# Substitutions in a minibinder against THEM4

The target is acyl-coenzyme A thioesterase THEM4.

Target sequence: MGFMDYEDDQMCFVCGKQNADGLHLHFEMIGDDRIRTEFTPPKRFQGWKDILHGGIIATILDEVMVNGAYLRNIHAVTTKLEMRLRRPAAIGARLIFYGQIIKQDTRTVTTKAWAEQEDGTIVAEATGLLMKV

Starting binder sequence: SDDYYVRIEVKPFPSKDGYYFAASLTVNDKEYLKITGSAKNPRDAYKKAKKAKRKLFFKLIFLIKS

Co-folded model of the target and the binder:
């Protein structure tokens, strides 16, 4: 019935504190436009043997862009999302995800996101266009 | 070594009977899923599009296992 819900009930898979099955990622806000989180993939999130499922990477990339805006009190929805998954990420290997607000207009927010291995190698990247609600 | 390029687009569309929305998932230039529906207004269209985005991500999980 209520197919829209603006309430944050903390059940978000990526960052929700009340979702026992979630990732519980902790976000660090950096300056006025960037957000950072770390994720060391456990084996239960593998796709192929010992490779982090690409869908999990995509989900985190989307979240750092949307949550980077939300934590700054910008309530917006994604209207366009483009991602490039460039190389596999190993189970057990620490990843660092960043989200960054590139531009903010009256109605839109332009964002980007990326994921790095500890050595700085980019394994995935994304851009997003969000519409303020 | 093959990259995955994923595109998700979500937008409302006006019609003579109101609004509708479309949400689409494209991976490596191939469209795998498109969800459409009706909406009462642009805000409702965005709400329904957000729900559709969740379904697109669910489909994506089965497409990019590695």
């Amino acid at each position: 019935m209520g197919f829209m819900d603006y309430e944050d009930d903390q059940m978000c898979f990526v960052c929700g504190k009340q979702n026992a099955d979630g990732l519980h990622l902790h976000f660090e806000m950096i300056g006025d436009d960037r957000i950072r989180t770390e994720f060391t993939p456990p084996k239960r999130f593998q796709g192929w043997k010992d490779i982090l499922h690409g869908g999990i990477i995509a989900t985190i990339l989307d979240e750092v862009m949307v949550n980077g805006a939300y934590l700054r009190n910008i309530h917006a929805v994604t209207t366009k999302l483009e991602m490039r998954l460039r190389r596999p990420a190993a189970i057990g290997a620490r990843l660092i995800f960043y989200g960054q607000i590139i531009k903010q207009d009256t109605r839109t927010v332009t964002t980007k996101a990326w994921a790095e291995q500890e050595d700085g190698t980019i394994v995935a990247e994304a851009t997003g266009l969000l519409m303020k609600v | 070594s093959d990259d995955y390029y994923v595109r998700i687009e979500v937008k409302p569309f006006p019609s003579k009977d109101g609004y509708y929305f479309a949400a689409s998932l494209t991976v490596n230039d191939k469209e795998y899923l498109k969800i459409t529906g009706s909406a009462k207004n642009p805000r409702d269209a965005y709400k329904k599009a957000k729900k559709a985005k969740r379904k697109l991500f669910f489909k994506l999980i089965f497409l990019i296992k590695s």

All structures and changes in binding described here are predictions, not measurements.

## 1. Pro12→Phe and Lys47→Arg

Pro12, in the binder's first strand, has no steady contact with the target. Lys47, in the binder's helix, rests against the target's Phe3.

The double variant is predicted to bind more strongly and becomes the working design. Phe12 only grazes the target's Thr79 and Arg47 holds no steady contact, while the binder's Lys50 now meets the target's Tyr6. Replacing proline may regularize the strand by restoring a backbone NH, but neither substitution is tested alone.

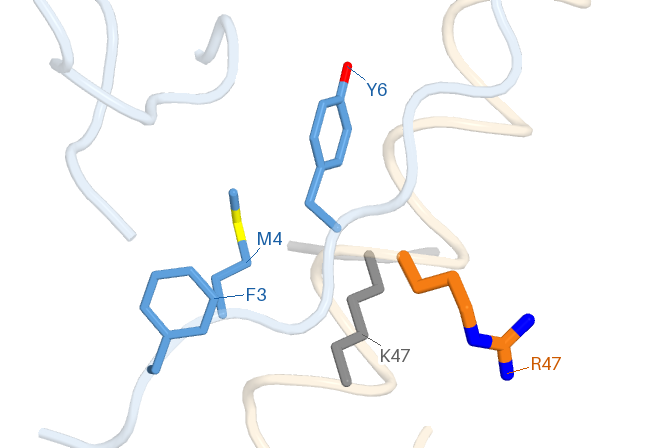
Lys47→Arg near the target's Phe3, Met4 and Tyr6, with the old side chain gray, the new one orange and target residues blue. Each close-up shows one of several predicted models, with close polar atoms joined by dashes; only those that persist from model to model count as bonds in the text.

## 2. Val10→Ile

The binder's Val10 forms a backbone hydrogen bond with the target's Thr79, pairing strand with strand.

The predicted verdict is an improved binder, and Ile10 is carried forward. The hydrogen bond stays and no contact is added, so the contacts do not explain the gain. Isoleucine keeps the β-branching that suits a strand, and its extra carbon may improve local packing.

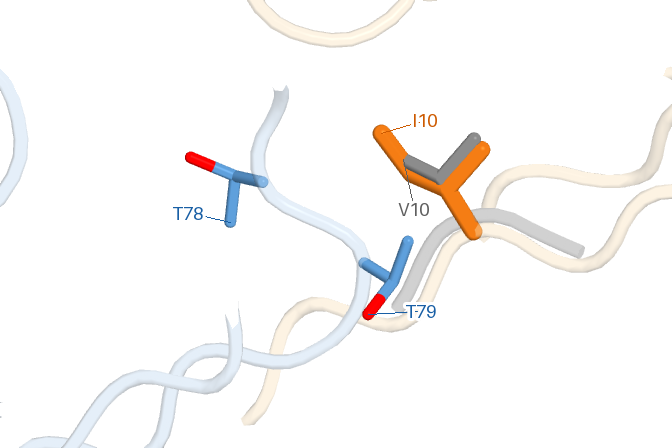
Val10→Ile beside the target's Thr78 and Thr79.

## 3. Asp3→Glu

Asp3, in the loop before the binder's first strand, forms a salt bridge with the target's Arg84.

The variant's predicted affinity seems about the same as the working design's, so Asp3 stays. Glu3 keeps the salt bridge and also lies against the target's Arg86. Either acid apparently suits this positively charged patch.

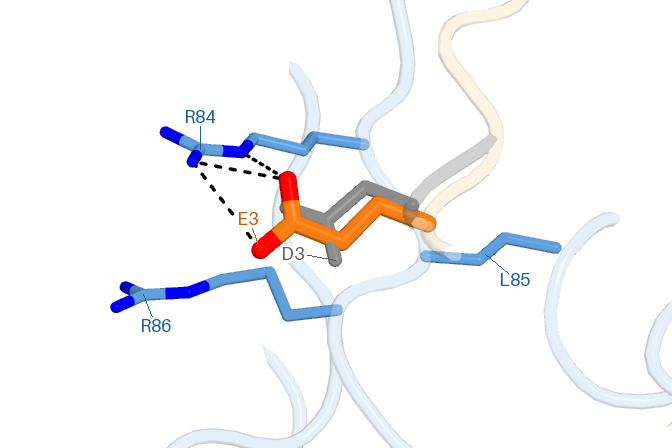
Asp3→Glu with the target's Arg84, Leu85 and Arg86.

## 4. Glu9→Arg and Ile64→Met

The binder's Glu9 lightly brushes the target's Thr79 and Lys80. Ile64, in the binder's C-terminal loop, sits against the target's Gly54, Gly55 and Leu85.

This variant is expected to bind less strongly, and both substitutions are dropped. Arg9 forms a salt bridge with the target's Glu82 but presses its positive charge close to Lys80. Met64 keeps Gly54 and Leu85 but loses Gly55, and the binder's Lys65 leaves the target's Trp48. Charge repulsion, a looser fit of the flexible methionine, or both could be responsible.

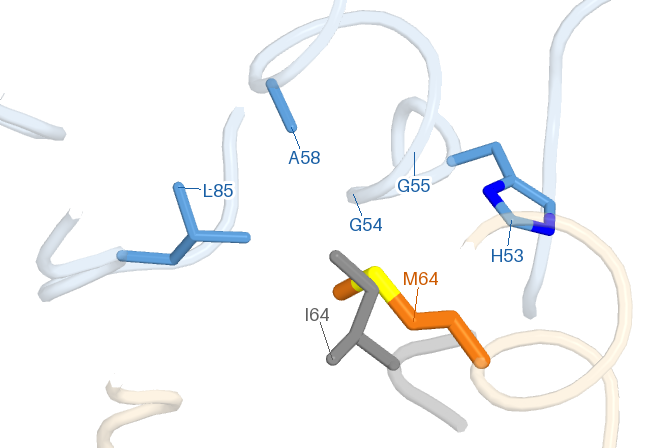
Ile64→Met among the target's His53, Gly54, Gly55, Ala58 and Leu85.

## 5. Ile8→Trp and Lys65→Ser

The binder's Ile8 meets the target's Leu81 through both packing and a backbone hydrogen bond. Lys65, in the binder's final loop, lies against the target's Gly47 and Trp48.

The prediction is an impaired binder, and the working design stands. Trp8 keeps Leu81 and spreads onto the target's Thr78 and Thr79, while Ser65 retains only Trp48. The binder shifts, gaining some contacts but losing its Lys53 hydrogen bond to the target's Thr78 and its packing on the target's Met83 and, through Tyr4, Leu85. Tryptophan may be too bulky here, although the serine could contribute.

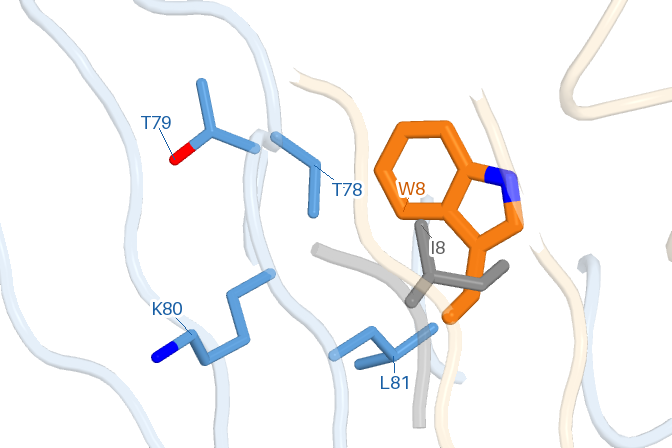
Ile8→Trp along the target's Thr78, Thr79, Lys80 and Leu81.

## 6. Ile61→Phe

Ile61, late in the binder's helix, rests on the target's His53 and shares a hydrogen bond with it that involves the backbone.

Modelled affinity appears higher than the working design's, and Phe61 is adopted. It keeps both His53 interactions and extends over the target's Gly55 and Ile56. The binder's Lys65 also gains a backbone hydrogen bond with the target's Gly54. Glycine leaves room for a flat ring and isoleucine offers a nonpolar partner, so fuller coverage of this patch is the likely reason.

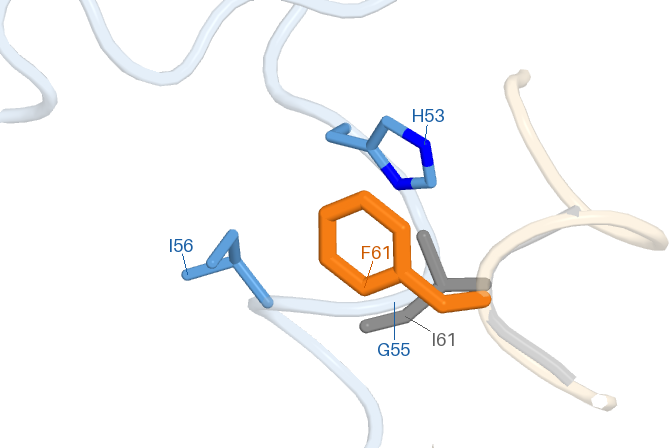
Ile61→Phe with the target's His53, Gly55 and Ile56.

## 7. Ile8→Val and Arg43→Glu

The binder's Ile8 pairs with and leans on the target's Leu81. Arg43, in the binder's helix, has no steady partner on the target.

This variant is predicted to bind about as strongly, and neither substitution is kept. Val8 preserves both Leu81 interactions and Glu43 stays clear of the target, though the binder's Lys53 stops packing against the target's Thr78. A compact, branched side chain seems sufficient at position 8.

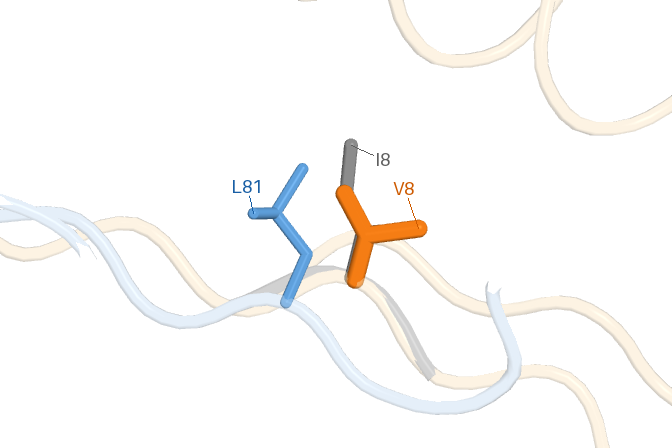
Ile8→Val next to the target's Leu81.

## 8. Arg47→Asn and Lys65→Glu

The binder's Arg47 just reaches the target's Tyr6. Its Lys65 contacts the target's Gly47 and Trp48 and has the backbone hydrogen bond with Gly54.

The computed verdict is an equivalent binder, so the working design is unchanged. Asn47 makes no steady contact, and Glu65 retains only a faint touch on Trp48. The binder's Ile64 trades the target's Gly55 for His53. Neither positive charge appears essential.

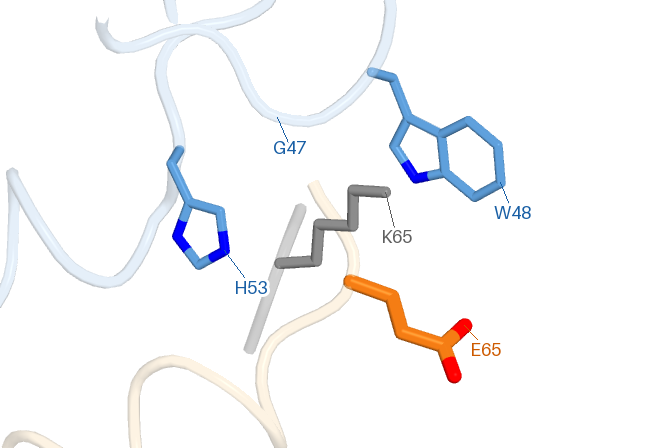
Lys65→Glu near the target's Gly47, Trp48 and His53.

## 9. Asp44→Glu and Lys65→Pro

Asp44, in the binder's helix, makes no lasting target contact. The binder's Lys65 still engages the target's Gly47, Trp48 and Gly54.

Predicted affinity seems higher, and both substitutions enter the working design. Glu44 remains out of contact, while Pro65 keeps the Trp48 packing and the Gly54 hydrogen bond. The binder's Ile64 gains a backbone hydrogen bond with the target's Gly55 but leaves Leu85, and its Tyr46 leaves the target's Tyr6. Proline may stiffen the loop in a useful shape, and glutamate generally favors helices more than aspartate does. Their contributions cannot be separated.

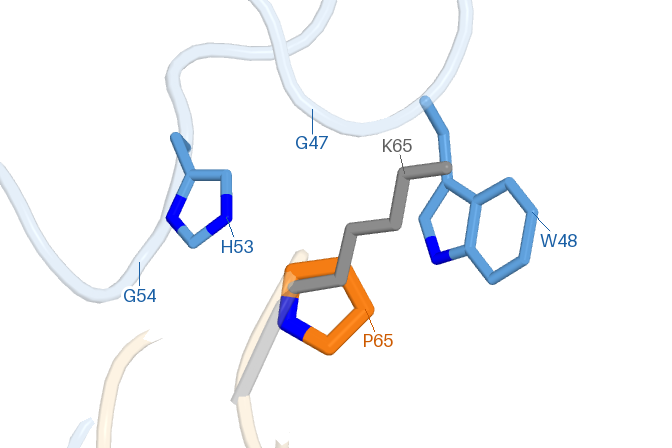
Lys65→Pro with the target's Gly47, Trp48, His53 and Gly54.

## 10. Ser66→Val

Ser66, the binder's last residue, has a backbone-mediated hydrogen bond with the target's Trp48.

The variant is expected to bind about as well, and Ser66 stays. Val66 keeps that bond and adds contact with the target's Gly54. The binder's Ile64 regains the target's Leu85 but loses its Gly55 hydrogen bond, and the binder's Arg7 loses its salt bridge with the target's Glu82. These gains and losses may cancel.

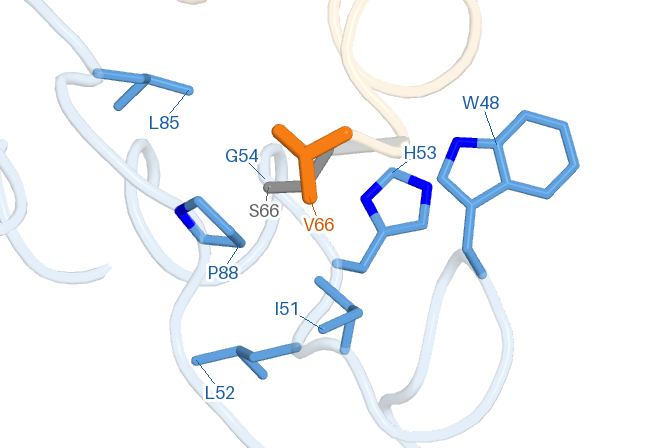
Ser66→Val near the target's Trp48, His53, Gly54 and Leu85.

## 11. Glu9→Val

The binder's Glu9 sits at the fringe of the target's Thr79 and Lys80.

The prediction is an equivalent binder, and Glu9 is retained. Val9 skims the same residues, and the binder's Ile64 again reaches the target's Leu85. Removing the acid has no clear cost, suggesting that its attraction to Lys80 adds little.

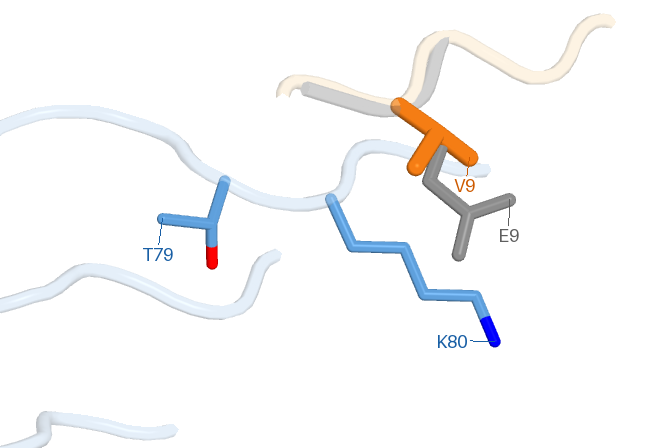
Glu9→Val beside the target's Thr79 and Lys80.

## 12. Lys11→Glu and Arg43→Glu

Lys11, in the binder's first strand, has no steady target contact. In the current working design, Arg43 rests on the target's Phe3.

Computed affinity appears unchanged, so neither substitution is adopted. Glu11 stays out of contact and Glu43 only grazes Phe3, while the binder's Phe12 and Tyr46 pick up the target's Met131. Both positions probably lie too far toward the periphery for charge reversal to matter much.

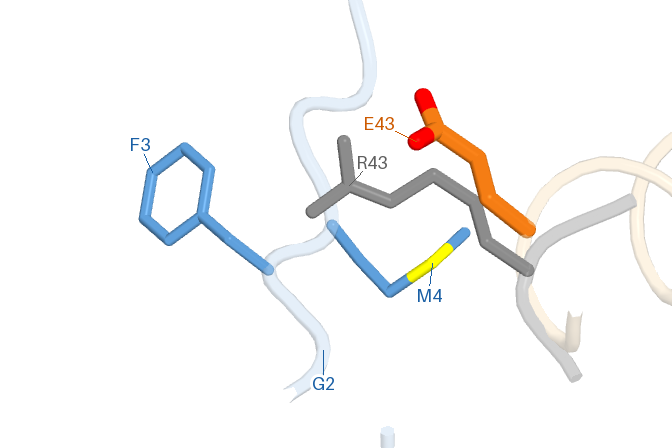
Arg43→Glu near the target's Gly2, Phe3 and Met4.

## 13. Lys53→Gln and Phe61→Tyr

Lys53, in the binder's helix, forms a salt bridge with the target's Asp62 and both hydrogen-bonds to and packs against Thr78. The binder's Phe61 covers the target's His53, Gly55 and Ile56.

This variant is predicted to bind less strongly and is set aside. Tyr61 keeps the phenylalanine's contacts, but Gln53 hardly reaches Asp62 or Thr78. The binder's Phe57 also leaves the target's Met83, and its Arg7 loses the bridge to the target's Glu82. The shorter, neutral glutamine is the likelier cause, since it cannot replace lysine's charge pairing, though a cost from the tyrosine hydroxyl remains possible.

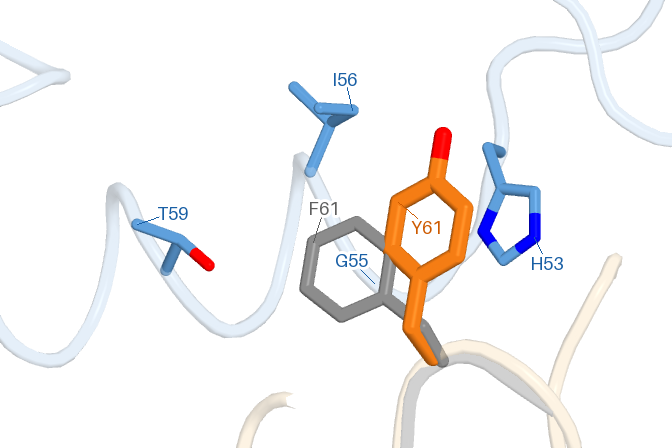
Phe61→Tyr with the target's His53, Gly55, Ile56 and Thr59.

## 14. Glu9→Tyr

The binder's Glu9 has only glancing contact with the target's Thr79 and Lys80.

The modelled verdict is an equivalent binder, leaving Glu9 in place. Tyr9 lies across the target's Lys80 and Glu82 and hydrogen-bonds to Glu82. The binder's Arg7 loses its own salt bridge to that acid and moves away from Lys80, so one interaction may simply replace another.

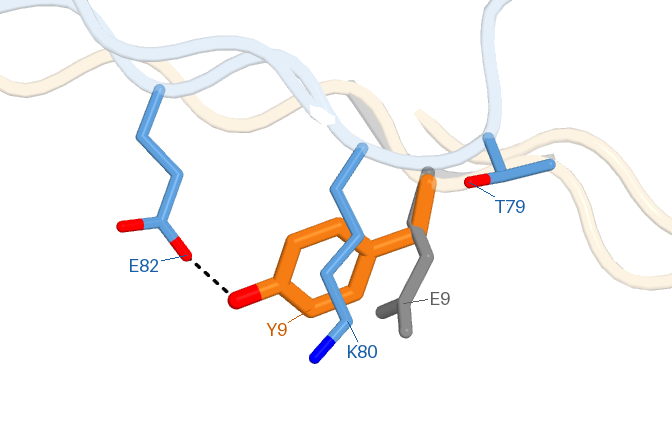
Glu9→Tyr beside the target's Thr79, Lys80 and Glu82.

## 15. Arg7→Met

Arg7, in the binder's first strand, lies against the target's Glu82 and forms a salt bridge with it, but is also near the like-charged Lys80.

Predicted affinity seems level with the working design's, and Arg7 stays. Met7 keeps the Glu82 packing. The binder's Val6 gains packing on the target's Met83, and its Phe12 on the target's Val77 and Met131. Removing the charge eliminates an attraction and a repulsion together, which may explain the balance.

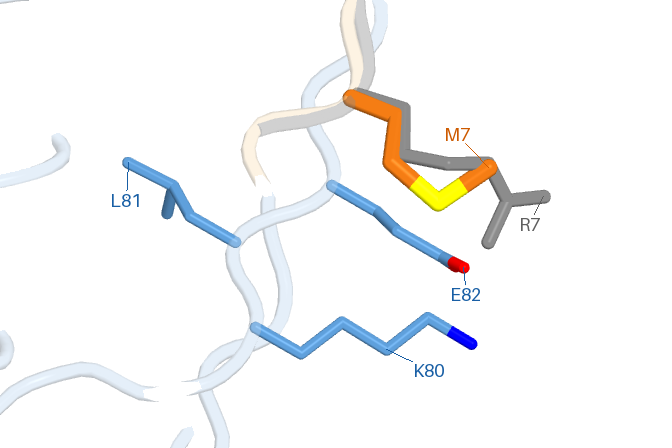
Arg7→Met along the target's Lys80, Leu81 and Glu82.

## 16. Tyr4→Trp

Tyr4 begins the binder's first strand, resting on the target's Leu85 and pairing with its backbone.

The variant is expected to bind about as strongly and is not carried forward. Trp4 reproduces both interactions, while the binder's Arg7 disengages from the target's Lys80 and Glu82. The larger ring finds no new partner, so either aromatic seems adequate.

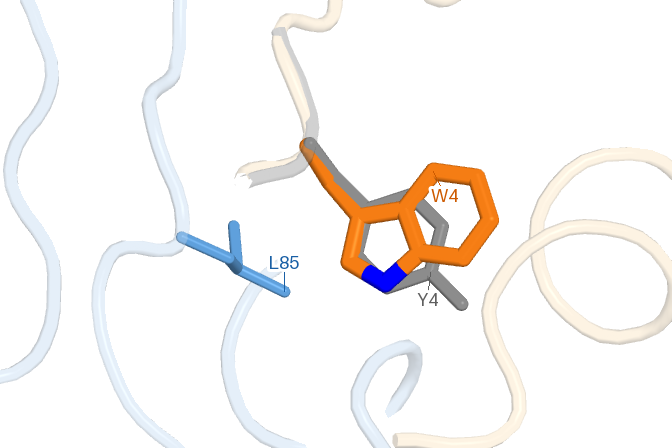
Tyr4→Trp next to the target's Leu85.

## 17. Arg43→Phe and Lys50→Leu

In the binder's helix, Arg43 contacts the target's Phe3 and Lys50 now has no steady partner.

The prediction is an equivalent binder, and both original residues stay. Phe43 meets the target's Gly2 as well as Phe3, while Leu50 makes no steady contact. The binder's Phe12 reaches the target's Met131, and its Arg7 again loses the salt bridge. Added nonpolar surface near the target's possibly mobile N-terminus seems to bring little.

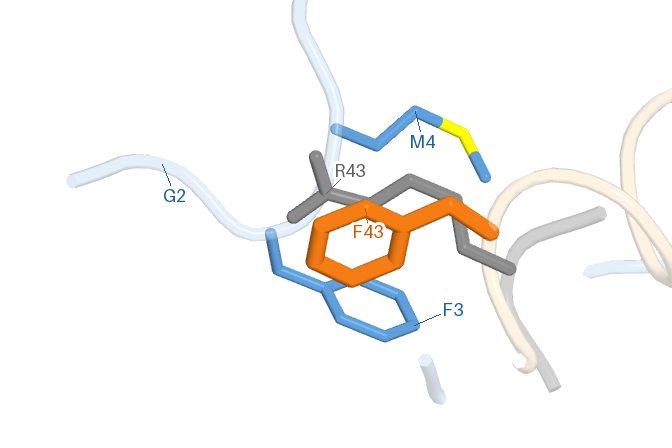
Arg43→Phe near the target's Gly2, Phe3 and Met4.

## 18. Tyr46→Val

Tyr46, in the binder's helix, lies against the target's Val77 and Val133.

Modelled affinity appears about the same, and Tyr46 is retained. Val46 keeps only Val133, and the binder's Arg7 bridge is again absent. The binder's Phe12 gains the target's Met131, which may compensate for the missing ring.

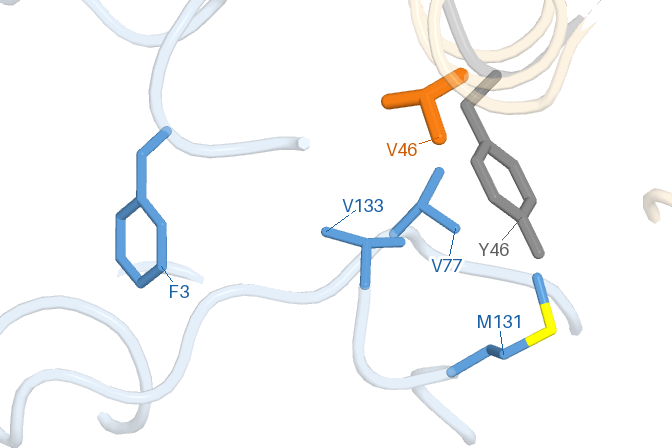
Tyr46→Val among the target's Phe3, Val77, Met131 and Val133.

## The final design and what THEM4 favors

The best design comes from trial 9 and carries Val10→Ile, Pro12→Phe, Asp44→Glu, Lys47→Arg, Ile61→Phe and Lys65→Pro. It is predicted to bind far better than the starting design, with a confidently modelled interface.

Final binder sequence: SDDYYVRIEIKFFPSKDGYYFAASLTVNDKEYLKITGSAKNPREAYRKAKKAKRKLFFKLFFLIPS

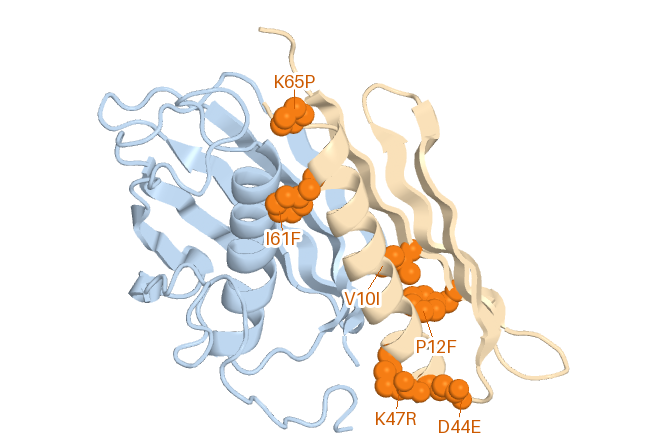
The final complex, with the target pale blue, the binder pale orange and side chains that differ from the start shown as orange spheres.

The predictions favor a binder strand that pairs with the target's own: binder positions 4, 6, 8 and 10 form backbone hydrogen bonds with the target's Leu85, Met83, Leu81 and Thr79. An aromatic suits position 4, isoleucine or valine suits 8, and isoleucine is preferred to valine at 10. Either acid at binder position 3 complements the target's Arg84.

On the binder's helix, they favor lysine at 53 facing the target's Asp62 and Thr78, and phenylalanine at 61 over the target's His53, Gly55 and Ile56. Between them, the binder's Phe57 contacts the target's Ala58, Thr59, Asp62, Leu81 and Met83, though it is never varied. The binder's Ile64, Pro65 and Ser66 complete the interface with backbone-mediated hydrogen bonds to the target's Gly54, Gly55 and Trp48.

The predictions argue against Arg9 with Met64, Trp8 with Ser65, and Gln53 with Tyr61 in the binder. Each is tested only as a pair, but together they suggest avoiding added positive charge against the target's Lys80, a loosened terminal loop, bulk at position 8 and loss of the Asp62 salt bridge. Extra contacts from binder positions 9, 43 and 66 bring no clear predicted benefit.